A tryptophan, set in a helix just after a glycine, marked the site on the target, a GST N-terminal domain-containing protein from Pseudomonadota. The binder was a nanobody. All structures and effects on binding described here were computed, not measured.

Target sequence: MLTLFHAPRSRSSRIVWLLEELGAPFHLRHVTIRYRDGSGGGPDPANPHPDKKVPALLDSGALVTESAAVATYLADLLPTAGLAPRIGDRDRGAYLTWISWIEGELGPAIFQRFSAGTDAATPAAFEAALHRLDGALTDGPYLLGERFSAADIMLGGTLGWAHDVLPAEGPISAYLARLAARPAFVRAMTRDAAPADDAA

Starting nanobody: QVQLVESGGGLVRTGGSLRLSCAASGSGIDIRRTKWYRQAPGLQREWIATISKYAPDEYASSVEGRFTGSRENEETVYLYLNNLEPEDTAVYYCEVSVGGWFVSYWGQGTQVTVSS

The two are predicted to dock like this:
């Protein structure tokens, strides 16, 4: 039994998208959080996350937190959709490298970009991150080439927070259009805001 | 679901002014970027302005100096149309990006008619 503790337009939104891509049944439990801008209903006693953040995943009582860990855990647990190279596969190292880079380098670079405001020079870390992605996505269609993976879900979900300041044209823009056309992305966007079945 | 409504259009004389509004409703709305377009009868849709939370505002040369945008709050953006000319007659649209998802939302448009 998989339960995702979730708040709309948050770090758990990409996990909703991942679960839709995986096609496995899951319970979506809406909880309140404190959003970065101070909004929202605040910490929720029903949220099992130790810091009352999202995502929090329960797999039959086993708690998994941190988006990268949740994504890796789920894609390995549910291999039928083929969203993770297996241990030993040629692409496994690159896959794990991308997920780590997305959370460890790209996410902070995006945060730094928005902290700088409109009247400061674009931070070098943000420019470097976009340059790397531009190179990686030129030959696409996905980070691992022809293979769509949970790394793409992590990347798309992270870039969604910076969408308004990304280049309007080029490989990154084309990549996001490909991701947005996926049926599971559309379903996830609908489920993101909709009332969950947590009353059952 | 995000619902987007443009308003504030109408009939105005040459040299007049209007304020257009682009308002989004839905759970937790935070407008990040609003692009304004217009479409006159028989012509292609024309980009005229981009109003951004985290980047400088931009204007097409055809409206620069006459049109000014502002963010009212997380849910509403205005476009002030000054010194209107008959050539500004068009249906005006906004396209909105909100934080979190990398898709855009469009309104149905608001008519601006400038008489001689």
């Amino acid at each position: 039994m998989l339960t995702l503790f979730h708040a709309p337009r948050s770090r758990s939104s990409r996990i909703v998208w991942l679960l839709e891509e995986l096609g496995a049944p899951f319970h979506l439990r809406h909880v309140t959080i404190r959003y970065r801008d101070g909004s929202g209903g605040g910490p929720d006693p029903a949220n099992p996350h130790p810091d009352k953040k999202v995502p929090a995943l329960l797999d039959s009582g086993a708690l998994v937190t941190e988006s990268a860990a949740v994504a890796t855990y789920l894609a390995d647990l549910l291999p039928t959709a083929g969203l993770a190279p297996r241990i030993g596969d040629r692409d496994r190292g690159a896959y794990l490298t991308w997920i780590s880079w997305i959370e460890g380098e790209l996410g902070p670079a995006i945060f730094q970009r928005f902290s700088a405001g409109t009247d400061a020079a674009t931070p070098a870390a943000f420019e470097a991150a976009l340059h790397r992605l531009d190179g990686a996505l030129t030959d696409g269609p996905y980070l691992l080439g022809e293979r769509f993976s949970a790394a793409d879900i992590m990347l798309g979900g992270t870039l969604g927070w910076a969408h308004d300041v990304l280049p309007a044209e080029g490989p990154i823009s084309a990549y996001l259009a490909r991701l947005a056309a996926r049926p599971a992305f559309v379903r996830a966007m609908t489920r993101d805001a909709a009332p969950a079945d947590d009353a059952a | 679901q995000v619902q987007l409504v443009e308003s504030g259009g109408g009939l105005v004389r040459t040299g007049g002014s209007l304020r257009l509004s682009c308002a989004a409703s839905g759970s937790g709305i935070d407008i990040r970027r609003t692009k304004w377009y217009r479409q006159a009868p028989g012509l292609q849709r024309e980009w005229i302005a981009t109003i951004s939370k985290y980047a400088p505002d931009e204007y097409a040369s055809s409206v620069e100096g006459r049109f000014t945008g502002s963010r009212e709050n997380e849910e509403t953006v205005y476009l002030y149309l000054n010194n209107l000319e008959p050539e500004d007659t068009a249906v005006y649209y906004c396209e909105v990006s909100v934080g979190g998802w990398f898709v855009s939302y469009w309104g149905q448009g608001t008519q601006v008619t400038v008489s001689s």

Numbering ran sequentially along each chain, with no antibody scheme. In the starting model, the binder's R32 (CDR1) hydrogen-bonded to the backbone of that tryptophan, W161, and formed a salt bridge with target D164, which binder R33 also touched. Y54 in CDR2 met target R113 and F114. In CDR3, G99 bonded through its backbone to target R9, while W101, F102 and V103 covered a largely nonpolar surface around target F185. Each design was compared with the template, meaning the best sequence up to that point.

## Design 1: V98L

The binder with V98L in CDR3 was predicted to be a stronger hit than the starting template. Valine had made no lasting contact, whereas leucine reached target R9. Its extra carbon probably let it lie against the arginine's long side chain. This design became the template.

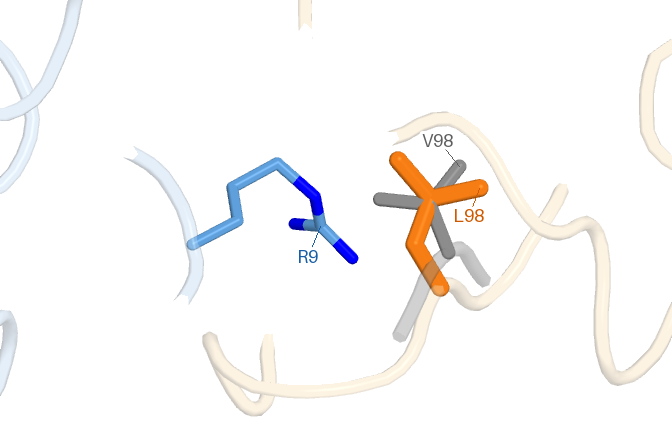
V98L beside target R9, with the old side chain in gray, the new one in orange and the target in blue. In every panel, a dashed line is a polar contact in that particular model; the text goes by what most predictions agree on, which may be fewer bonds.

## Design 2: F102P

With F102P in CDR3, the predicted affinity rose. Proline kept phenylalanine's contacts with target G160, H163, L176 and F185 but gave up W17, G156, L179 and A180. Binder Y54 gained target V165, while binder G100 lost its backbone bond to target G160 and binder V103 left target F185. The reduced contact did not explain the gain, though proline may have stiffened the loop in a suitable shape. The replacement was carried forward.

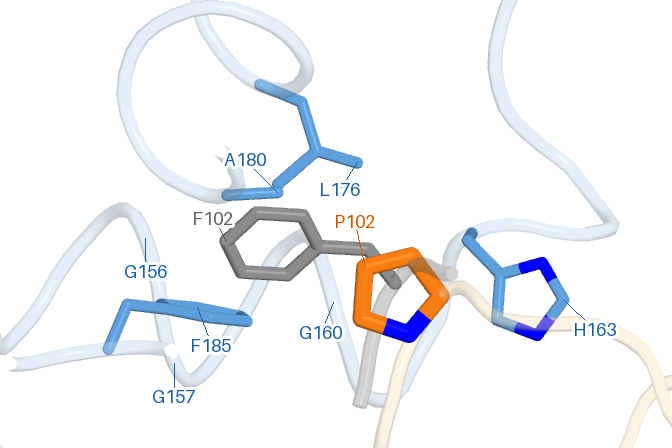
F102P with target G160, H163, L176 and F185.

## Design 3: G28A, R32K, R33N

Taken together, G28A, R32K and R33N in CDR1 appeared to strongly disfavor predicted binding. Lysine 32 only grazed target D164, losing arginine's salt bridge there, its bond to the W161 backbone and its contact with F114. Asparagine 33 still bonded to D164, and alanine 28 engaged target R9 and Y35. Losing the broad, hydrogen-bonding tip of R32 was a plausible cause, but no design isolated it. The template stood.

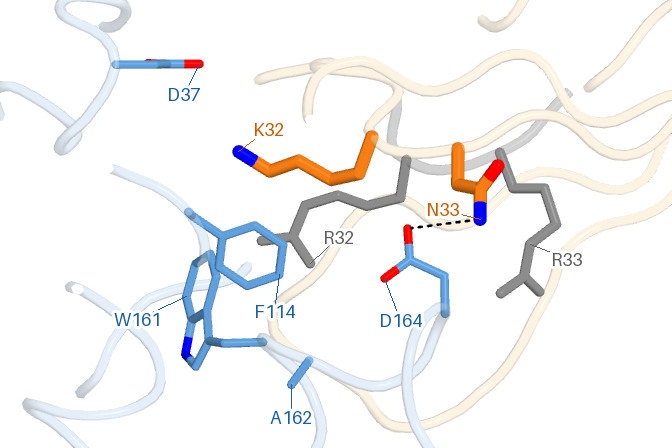
R32K and R33N near target F114, W161 and D164.

## Design 4: G28I, A55G, P102F

Once G28I, A55G and P102F were introduced, one in each CDR, the binder was predicted to bind more loosely. Isoleucine 28 engaged target R9 and Y35, and glycine 55 lost faint contact with target G117 and T118. Phenylalanine recovered its wide footprint, while binder Y54 left target V165. The result agreed with the earlier preference for proline, although the other replacements could have contributed. None was kept.

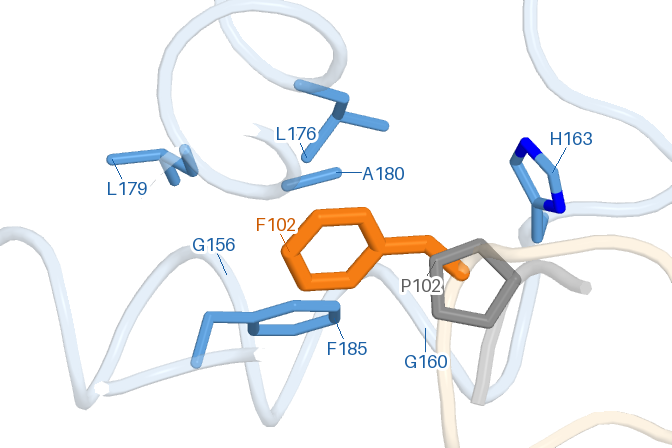
P102F among target G156, H163, L176, L179 and F185.

## Design 5: G100I

The binder with G100I in CDR3 was computed to be comparable to the template. Isoleucine added packing against target R9 and W161, and its backbone hydrogen bond moved from target W161 to G160. Binder P102 lost contact with G160, so gains and losses may have cancelled. The template was unchanged.

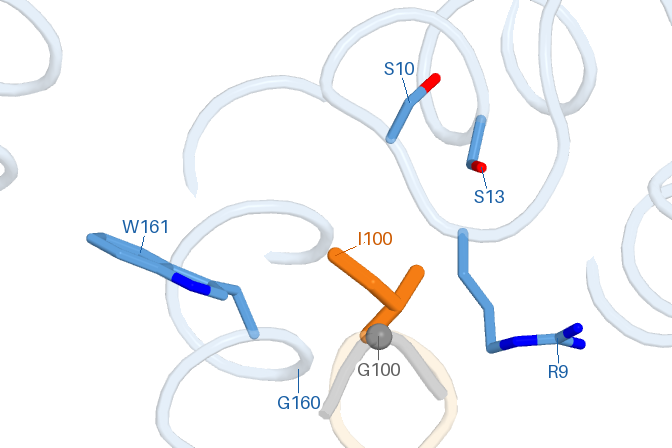
G100I beside target R9, G160 and W161.

## Design 6: P102R

With P102R, the modelled affinity fell sharply. Arginine kept target H163 and L176 and hydrogen-bonded to S173, but lost G160 and F185. A flexible, charged chain seemed a poor substitute for a compact ring on this mostly nonpolar patch. Proline stayed.

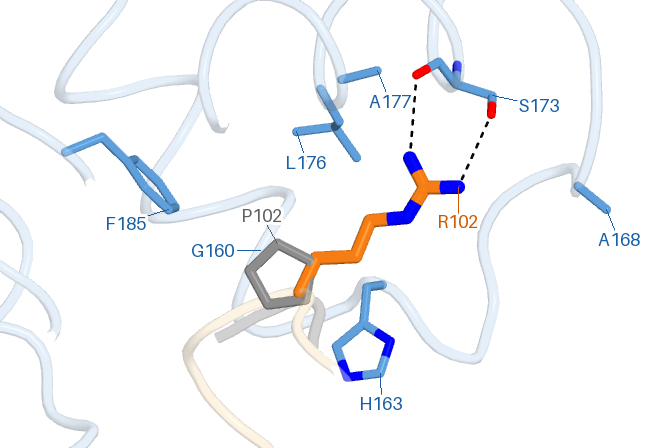
P102R with target H163, S173, L176 and F185.

## Design 7: P102V

On its own, P102V appeared to weigh heavily against predicted binding and was dropped. Valine held on to target L176 alone. Because it is nonpolar and close to proline in size, the result suggested that proline's ring shape or backbone restraint mattered more than hydrophobicity alone.

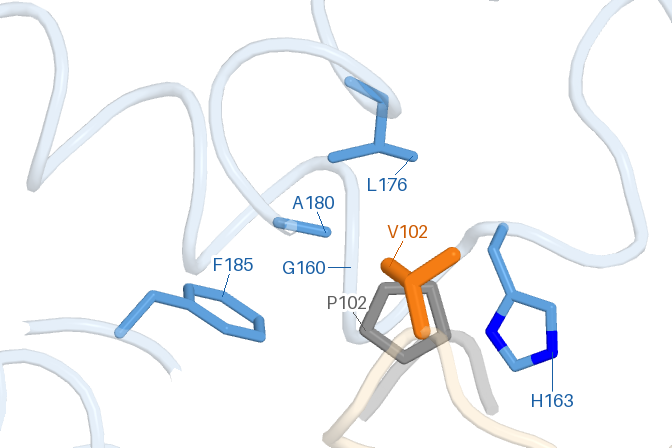
P102V facing target G160, H163, L176 and F185.

## Design 8: A55L

Once A55L was placed in CDR2, the binder was expected to bind about as before. Alanine had skimmed target G117 and T118, and leucine similarly skimmed R113, T118 and D164. The larger side chain apparently found nothing firm to rest on, and the template retained alanine.

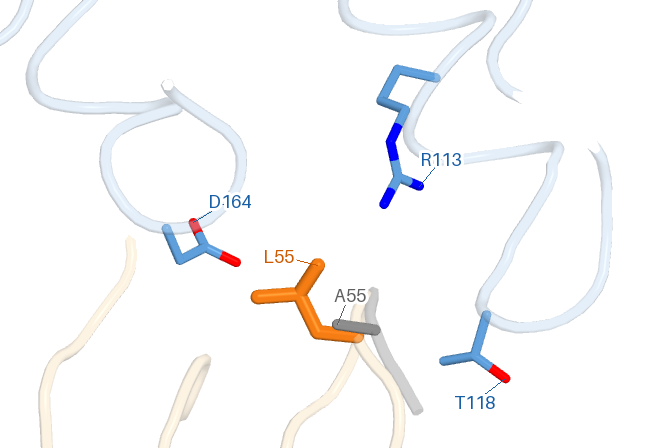
A55L near target R113, T118 and D164.

## Design 9: A55E, S97A, Y105N

The binder with A55E in CDR2 and S97A and Y105N in CDR3 was predicted to be a far weaker hit. In the template, binder S97 had rested against target H163, while binder A55 and Y105 made only glancing contacts. The variant could not be placed reliably on the target, so its contacts offered no explanation. It was set aside.

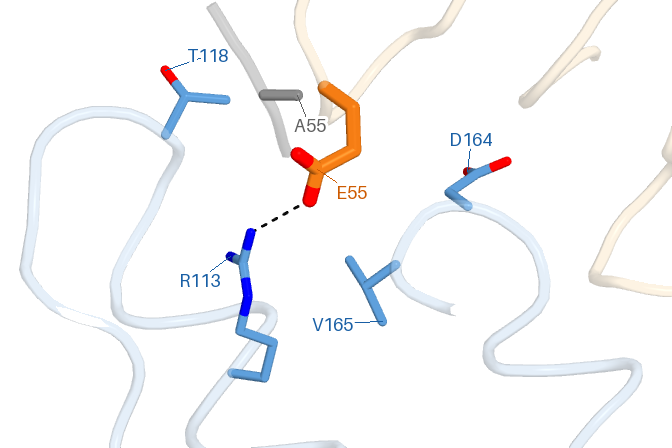
A55E with target R113, T118, D164 and V165.

## Design 10: W101Y

With W101Y in CDR3, the predicted affinity dropped steeply. Tryptophan had spanned target S13, F185, A188, M189 and D192, hydrogen-bonding to the last. Tyrosine retained only F185 and M189, and neighboring binder P102 lost F185. The smaller ring apparently could not reproduce the indole's combination of breadth and a well-placed donor. Tryptophan remained.

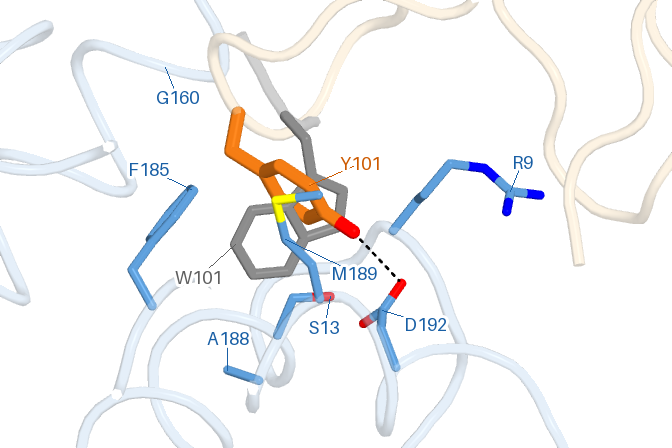
W101Y among target S13, F185, A188, M189 and D192.

## Design 11: Y54I

Taken alone, Y54I in CDR2 appeared highly unfavorable to modelled binding. Isoleucine still lay against target F114 and V165, but the backbone hydrogen bond to target R113 disappeared. New contacts in CDR3 did not compensate, and binder D30 came near the like-charged target D37. Nonpolar bulk alone seemed insufficient here, and tyrosine was retained.

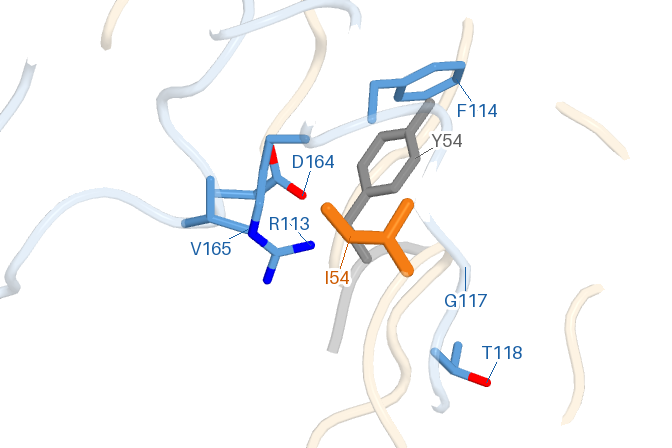
Y54I beside target R113, F114 and V165.

## Design 12: V103T

Once V103T was made in CDR3, the binder was predicted to hold the target much more loosely. Valine had touched target M189, whereas threonine, similar in shape but polar, found no stable partner. Binder L98 also lost target R9, and CDR1 contacts shifted. A hydroxyl probably suited the methionine surface less well than a methyl group did. The template kept valine.

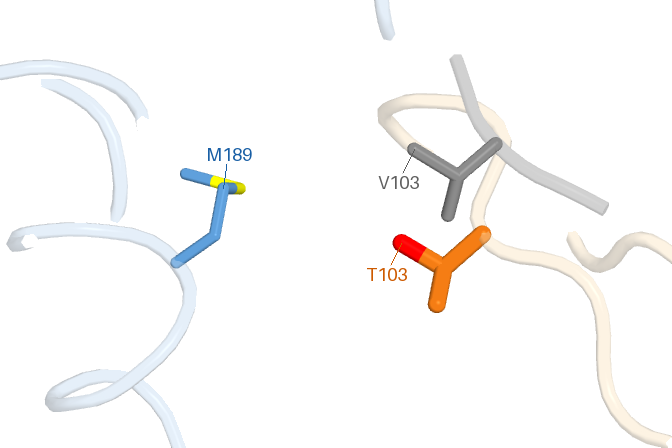
V103T next to target M189.

## Design 13: S27N, R33N, Y105P

The binder with S27N and R33N in CDR1 and Y105P in CDR3 was a much weaker predicted hit and was discarded. Previously, S27 had touched target P8, R33 had bonded to the backbone of target D164, and Y105 had brushed target R9. No dependable binding arrangement emerged, leaving the cause unresolved.

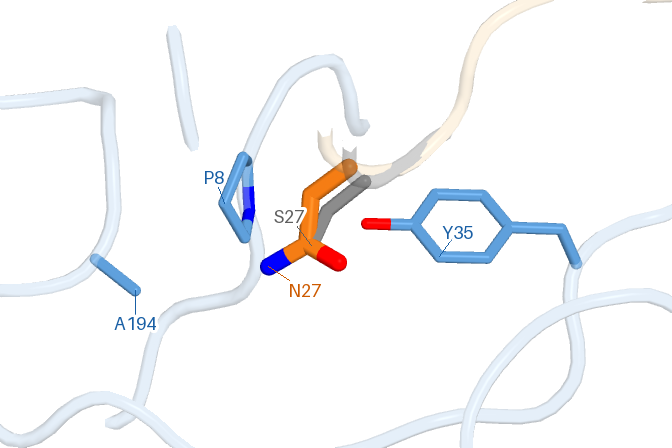
S27N near target P8, Y35 and A194, with the variant laid onto the earlier design's pose.

## Design 14: S27R, R33K, Y105Q

With S27R, R33K and Y105Q, the computed affinity fell far below the template's. Lysine preserved the positive charge that had faced target D164, yet the complex was too uncertain to interpret. Every design that replaced R33 had fared badly, but always alongside other replacements, so its own role stayed unproven. The template stood.

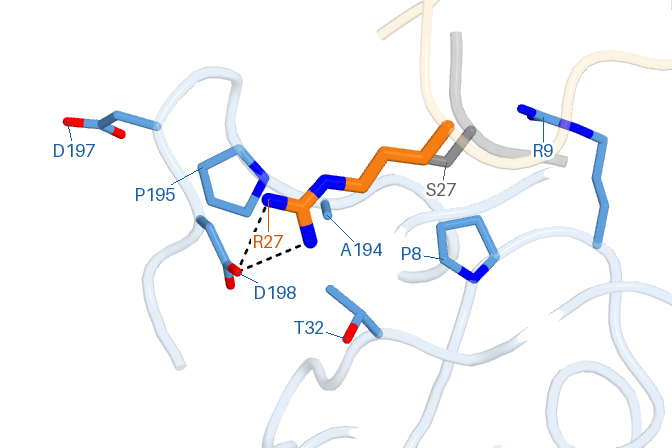
S27R with target P8, R9, D197 and D198.

## Design 15: L98I, G99A, G100I

As a group, L98I, G99A and G100I in CDR3 appeared to favor predicted binding. Isoleucine 98 maintained contact with target R9. Alanine 99 lost glycine's backbone bond to R9 and lightly touched target R9, G160, W161 and H163. Isoleucine 100 again lay against R9 and W161 and bonded to the G160 backbone.

G100I alone had been about neutral, so the gain presumably required one or both of its neighbors, perhaps through a closer fit of the whole segment. All three entered the template.

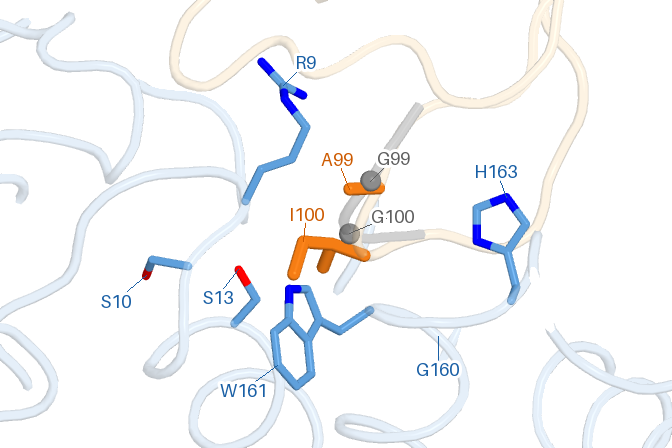
G100I and G99A with target R9, G160, W161 and H163.

## Design 16: I100L

Once I100L was introduced, the binder was predicted to bind much as the new template did. Leucine preserved the packing against target R9 and the backbone bond to G160 but lost W161, and binder W101 lost target S13. The position seemed to tolerate either branching pattern. Isoleucine stayed.

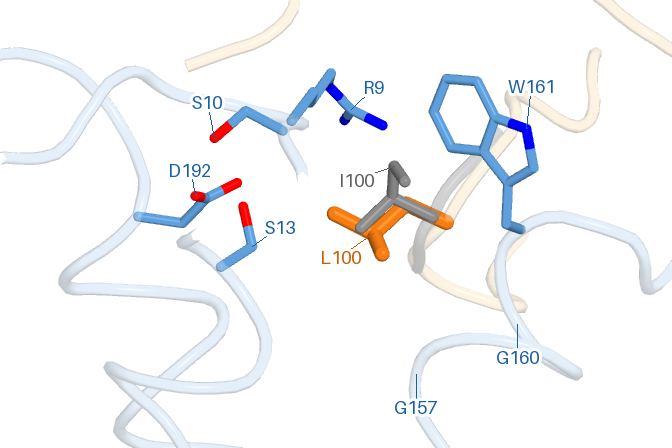
I100L near target R9, S13, G160 and W161.

## Design 17: G26W, S27Y, P102N

The binder with G26W and S27Y in CDR1 and P102N in CDR3 was modelled as a far weaker hit. G26 had lacked a steady partner, S27 had met target P8, and P102 had met target H163, L176 and F185. The variant's position on the target was uncertain. Removing proline had been costly before, but the bulky aromatics could also have been responsible. Nothing was carried forward.

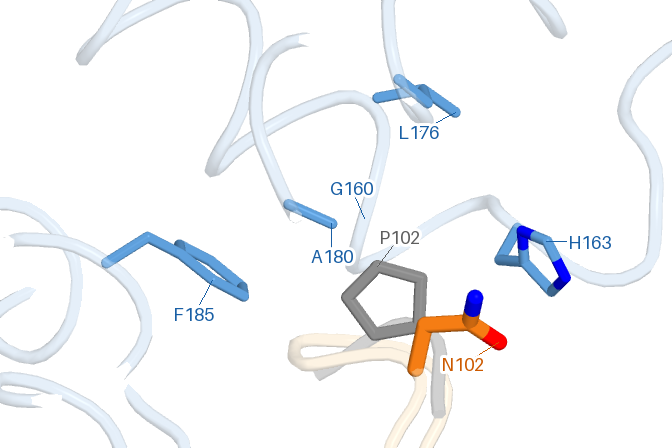
P102N with target G160, H163, L176 and F185.

## Design 18: Y54Q

With Y54Q in CDR2, the predicted affinity fell a long way. Glutamine kept the backbone bond to target R113 and the packing against F114 and V165, and even added a bond to D164. Farther off, binder P102 lost target F185. These contacts did not readily explain so large a drop, but together with Y54I the result suggested a preference for tyrosine's aromatic side chain. The replacement was rejected.

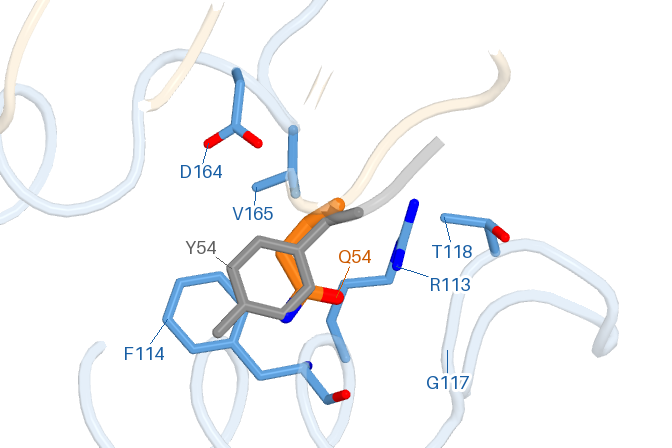
Y54Q beside target R113, F114, D164 and V165.

## The resulting binder

Design 15 was the best overall, differing from the start by V98I, G99A, G100I and F102P, all in CDR3. It was predicted to bind far better than the starting nanobody, and its interface was modelled with confidence.

Final sequence: QVQLVESGGGLVRTGGSLRLSCAASGSGIDIRRTKWYRQAPGLQREWIATISKYAPDEYASSVEGRFTGSRENEETVYLYLNNLEPEDTAVYYCEVSIAIWPVSYWGQGTQVTVSS

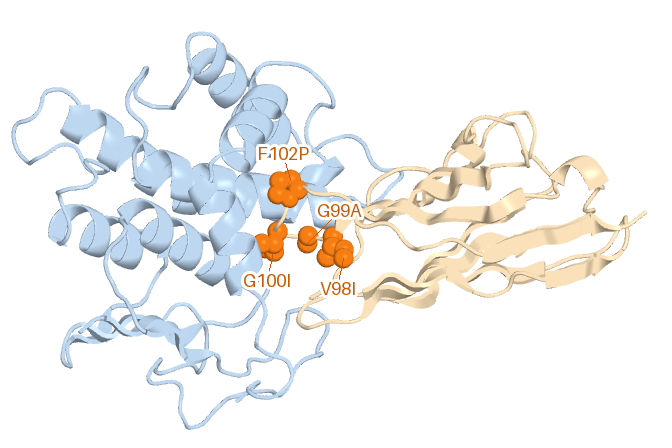
The whole final complex, with the target in pale blue, the binder in pale orange and the side chains that differ from the start as orange spheres.

## What the target wanted

The predictions favored a largely nonpolar CDR3. Leucine or isoleucine at binder position 98 reached target R9, and the best arrangement combined I98, A99 and I100, with leucine about as good at 100. Position 101 called for tryptophan, spanning target F185 and M189 and bonding to D192. Proline was preferred at 102, against target H163, L176 and F185, and valine at 103, against target M189.

Outside CDR3, the predictions favored tyrosine at binder position 54, beside target R113, F114 and V165, while position 55 accepted alanine or leucine. They also supported keeping binder R32 and R33 at target D164, although that evidence came only from combined replacements.

The replacements to avoid were tyrosine at 101; phenylalanine, arginine or valine at 102; polar threonine at 103; and isoleucine or glutamine at 54. A wider footprint or an extra hydrogen bond did not by itself mean tighter predicted binding.